# Side-chain replacements in a minibinder against octanoyl-[GcvH]:protein N-octanoyltransferase

The starting design is a 73-residue helical minibinder that sits against a helix and neighbouring strands of octanoyl-[GcvH]:protein N-octanoyltransferase from Macrococcus caseolyticus. All structures and binding effects described here are computed, not measured.

Target sequence: MTGSIFEGKWQYVDHTTGLQPMQSFSFDDMYCHLVGQGNDAVVRTWVHNHVVILGIHDARLPYLAEGIEYLNNKGYGAIVRNSGGLGVVLDAGVLNISLIFKGDISFSIDAGYEYMYELVQEMFASYGKRIEAKEITRSYCPGSYDLSIDGKKFAGISQRRVKGGIAVQIYLCIEGSGSERAELMRQFYDIALRGEVTKFHYPDIDSSCMASLEELLETELSVEEVLFKLLFAMKTLGATLSNNEMTNDMWTLYNIYFERMIERNSKLKINQEG

Starting design: MSAEERFEVLLDELEKIVLEVEGDVSEELIEEAYRRLYKFLVDHFDEGMAEVIVASAIAYLLRRNREHRRRKQ

Binder helices 1 and 3, with L41 of helix 2 and F45 of the following loop, surround the target's F228 and F232. Binder V52 reaches the strand residues Y12, L241, S242 and N243 of the target. Salt bridges join binder E8, D46 and R63 to target K229, K235 and E224, respectively. Each mutant is made from and compared with the current lead, initially this design.

## F45Q + V52K

The predicted effect of F45Q + V52K on binding is strongly negative. The mutant has no reliable docked arrangement. Binder F45 had rested on target F232, and binder V52 on the strands around target L241. Both replacements put polar groups against largely nonpolar surface, a plausible cost, but their shares cannot be separated.

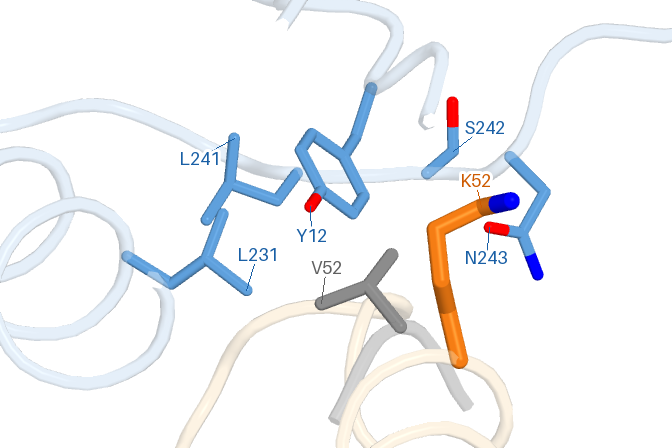
V52K near target Y12, L241 and N243, with the mutant laid onto the earlier pose, the old side chain in gray, the new in orange and target residues in blue. The close-ups each come from a single predicted structure, whose polar contacts are dashed; the text follows the consensus of the predictions, so the two can differ.

## V52I

Incorporating V52I is expected to reduce affinity. The larger side chain on helix 3 keeps target Y12, L241 and S242 and reaches L231, but leaves N243. The site may have little room for an extra carbon.

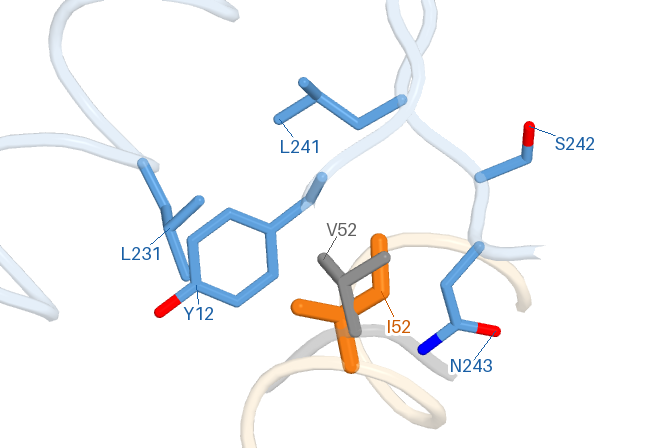
V52I with target Y12, L231, L241, S242 and N243.

## L11M

L11M likely gives a better binder than the current lead, according to the prediction. Methionine, like leucine, lies against target F228, so this contact alone does not explain the gain. Its flexible chain may let helix 1 settle differently: binder A3 and R6 now meet target F232, while binder E4 and L41 leave it and binder E8 loses its bridge to target K229. L11M is carried forward.

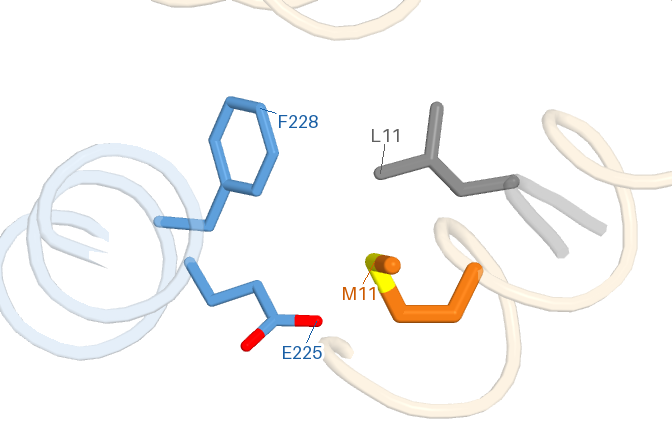
L11M with target E225 and F228.

## Y60R

With Y60R, the binder is predicted to engage the target less readily. The tyrosine on helix 3 lay against target E224 and F228, whereas arginine only grazes these and E225. Although its charge suits the glutamates, it apparently cannot substitute for the ring's broad surface.

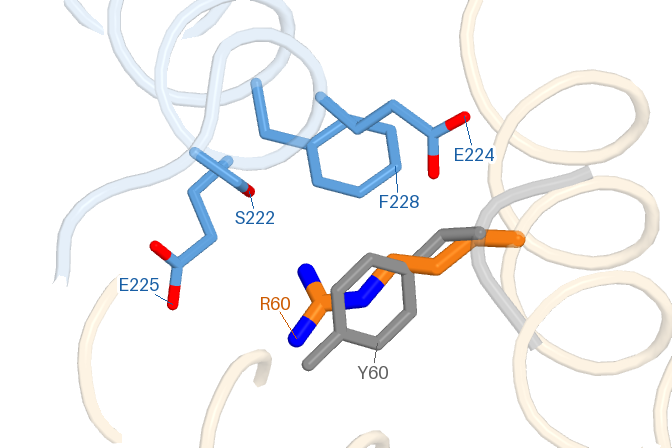
Y60R with target S222, E224, E225 and F228.

## F45R

The sequence containing F45R is modelled as binding far more loosely. The loop's contact with target F232 gives way to a complex that cannot be placed with confidence. This single replacement shows the importance of binder F45, probably because a charged side chain is a poor partner for the target's aromatic ring.

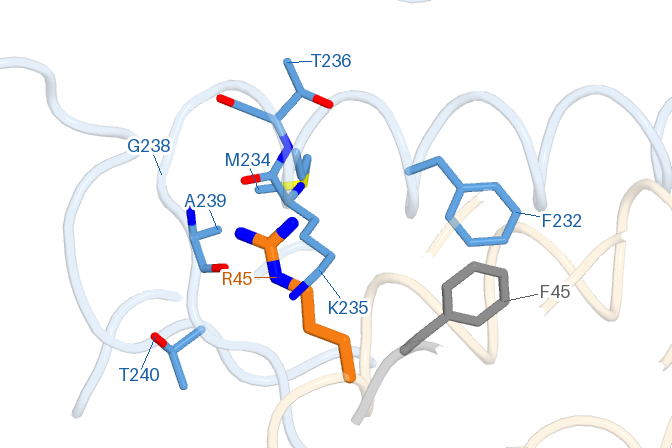
F45R near target F232, K235 and T236, with the mutant laid onto the earlier pose.

## F7G + I53V

The computed effect of F7G + I53V is strongly negative. No dependable pose remains. Binder F7 had covered target E225, F228 and K229, and binder I53 had touched target F228 and F232. Both replacements remove nonpolar bulk, and glycine may also weaken helix 1, but neither can be blamed individually.

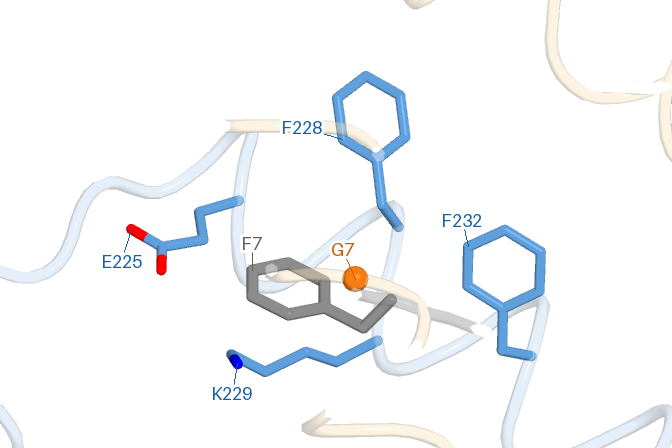
F7G with target E225, F228, K229 and F232.

## L10M

Incorporating L10M is predicted to lower affinity. In the current lead, this helix 1 leucine touches target F228 and F232, while methionine makes no lasting contact. A hydrogen bond from binder E51 to the backbone of target N243 also disappears. The branched leucine may hold this arrangement better.

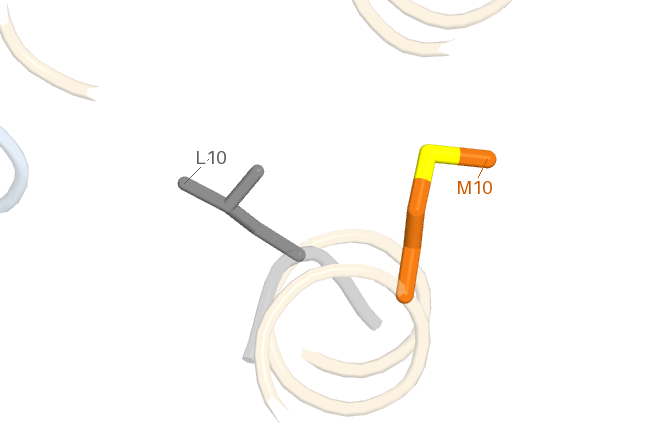
L10M, with the old binder laid onto the new pose and no target residue close enough to draw.

## L10M + M11I

L10M + M11I is expected to make a poorer binder than the current lead. Binder position 10 again leaves both target phenylalanines, and position 11 leaves target F228. Binder E8 regains its bridge to target K229, but binder D12 approaches the like-charged target E225. Since L10M is unfavourable alone, the contribution of M11I is unclear.

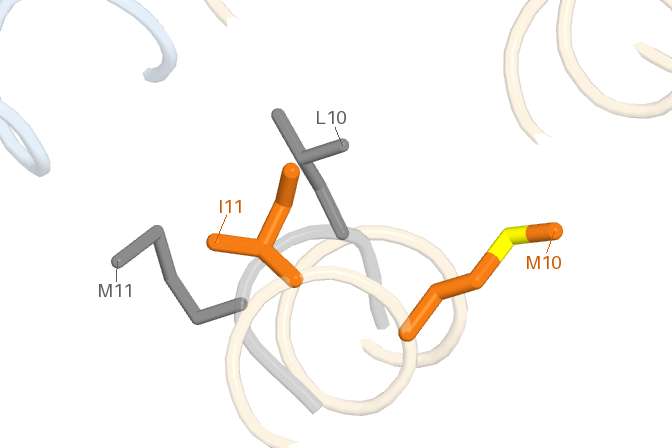
L10M + M11I, with the old binder laid onto the new pose and no target residue close enough to draw.

## V52T + A59R

With V52T + A59R, the binder is predicted to bind more readily. Threonine, similar in size to valine, stays on target Y12 and hydrogen-bonds to target N243, giving up L231, L241 and S242. Further along helix 3, arginine forms a salt bridge with target D14, where alanine had no steady partner. The pose shifts, and binder E8 again pairs with target K229. Both new side chains suit their polar partners, though neither is tested alone. The pair joins L11M in the current lead.

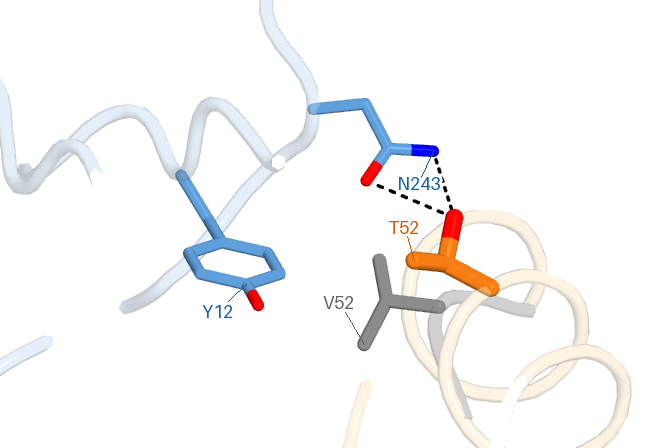
V52T with target Y12 and N243, with the old binder laid onto the new pose.

## F45D + R59Q

The sequence containing F45D + R59Q is predicted to bind much more loosely. Its placement on the target becomes uncertain. Binder F45 had been nestled among target L231, F232, K235 and L241, a mostly nonpolar setting ill suited to aspartate. Glutamine also lacks the charge that paired binder R59 with target D14. The loss resembles that with F45R, but both replacements may contribute.

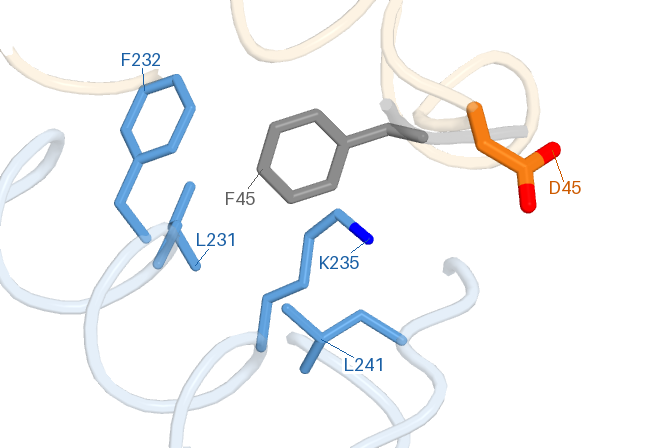
F45D near target L231, F232, K235 and L241, with the mutant laid onto the earlier pose.

## F7L + E8H

The modelled effect of F7L + E8H on binding is negative. Leucine keeps target F228 but no longer spans to F232. Histidine exchanges the salt bridge with target K229 for a hydrogen bond to target E225. Either change on helix 1 could account for the decline.

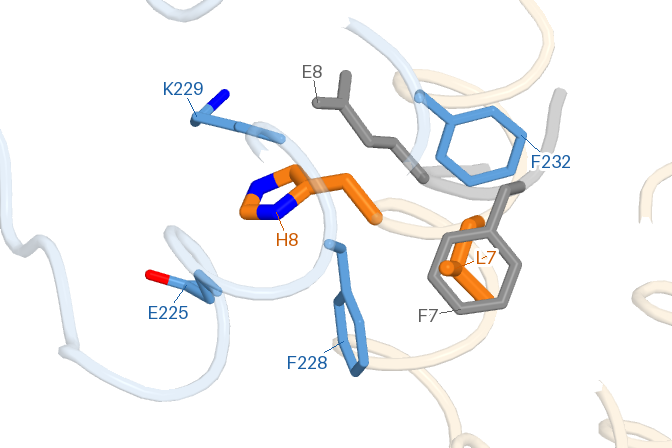
F7L + E8H with target E225, F228, K229 and F232.

## A3R + R63H

Incorporating A3R + R63H is expected to weaken binding. Binder R3 retains alanine's contact with target F232 and adds target K235, which carries the same charge. The shorter, mostly neutral binder H63 loses the salt bridge to target E224. Both changes plausibly worsen the charge match.

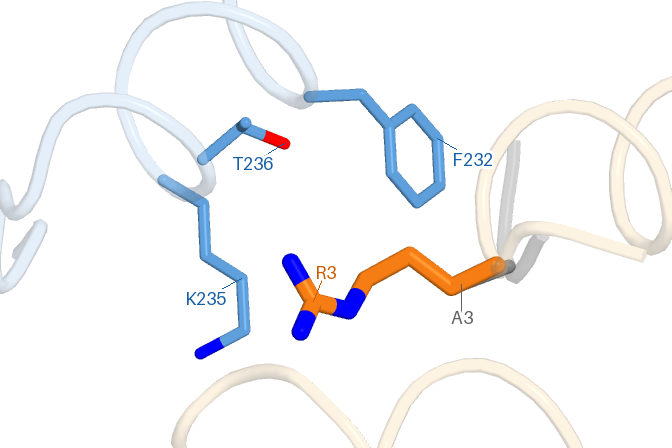
A3R with target F232, K235 and T236.

## H44Y

H44Y yields a binder predicted to be on par with the current lead. The backbone hydrogen bond from this helix 2 position to target K235 persists. Tyrosine adds packing against target F232 and K235, perhaps offset by binder A3 leaving target F232. The replacement is not retained.

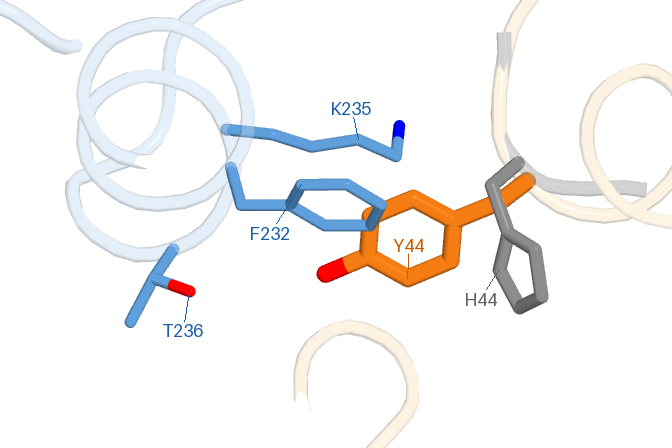
H44Y with target F232, K235 and T236.

## S56I

With S56I, the binder is computed to bind less readily. Serine touched target F228, and isoleucine extends to target E224 and L227 as well. However, binder E4 leaves target K229 and F232, and binder E8 loses its salt bridge. Added bulk on helix 3 may displace helix 1.

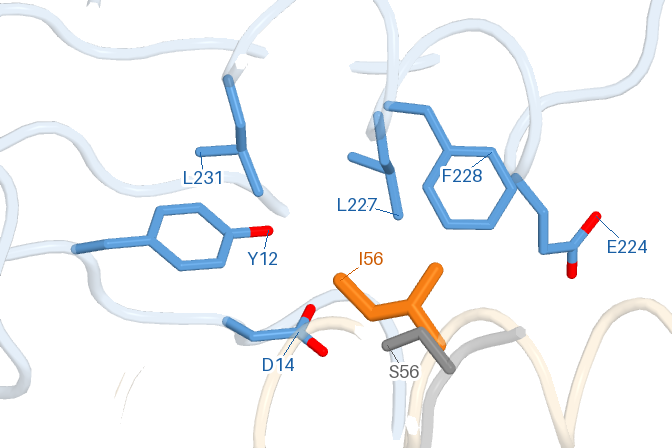
S56I with target Y12, D14, E224, L227, F228 and L231.

## F40W

The sequence containing F40W is predicted to bind more loosely. Phenylalanine on helix 2 only brushed target F232, and tryptophan rests against it more fully. Binder A3 meanwhile loses target F232, and binder Y60 loses target E225, suggesting that the larger ring disturbs the fit.

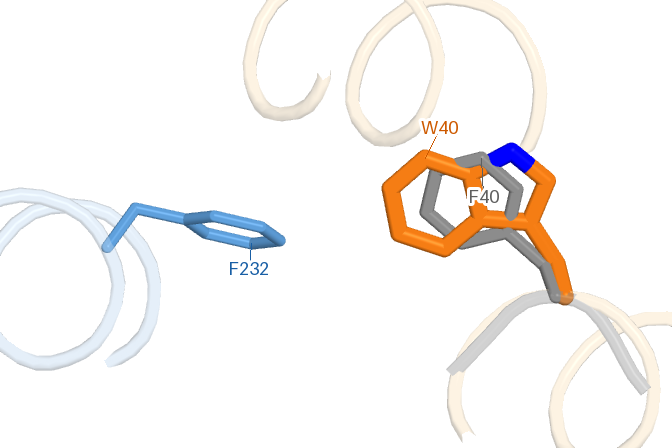
F40W with target F232.

## F7M

The predicted effect of F7M on binding is negative. Methionine still touches target F228 and F232, while binder H44 gains target F232 and binder S56 loses target F228. These changes do not clearly explain the result, though a rigid ring may fit the target's phenylalanines better.

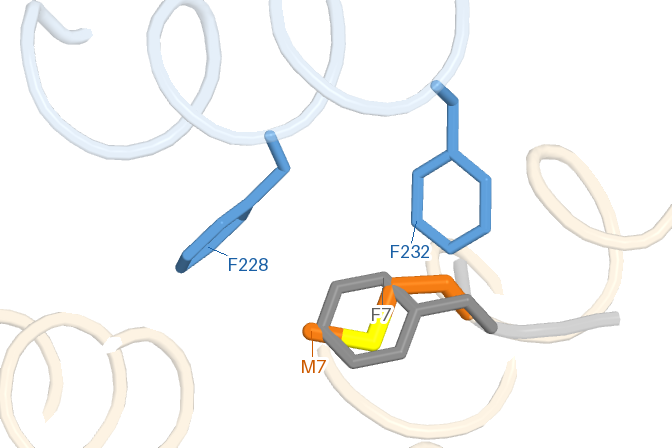
F7M with target F228 and F232.

## The final design

The best design carries L11M + V52T + A59R. It is predicted to bind far better than the starting design, with a confidently modelled interface.

Final design: MSAEERFEVLMDELEKIVLEVEGDVSEELIEEAYRRLYKFLVDHFDEGMAETIVASAIRYLLRRNREHRRRKQ

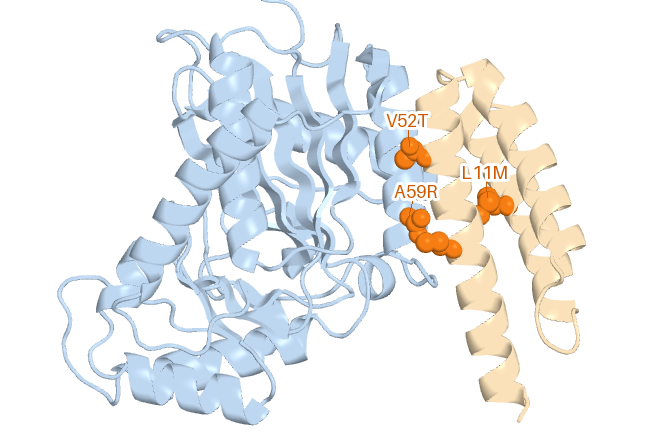
The final complex, with the target in pale blue, the binder in pale orange and side chains that differ from the start as orange spheres.

## What the target wants from a binder

The predictions favour close nonpolar cover for target F228, L231, F232 and L241, supplied by binder F7, F45, M49, I53 and A57. Phenylalanine is preferred at binder positions 7 and 45, and every mutant with a polar or charged residue at 45 loses its pose. Tyrosine is favoured over arginine at binder position 60, leucine over methionine at 10, and methionine over leucine at 11, although 10 and 11 lack steady target contacts in the final pose.

Around this core, the predictions favour matched polar partners: binder T52 for target N243 together with binder R59 for target D14, binder R63 for target E224, and binder E4 and E8 for target K229. The evidence for these comes from paired replacements and modelled contacts. They disfavour extra nonpolar bulk at binder positions 40, 52 and 56, where larger side chains make new contacts yet lower the predicted affinity.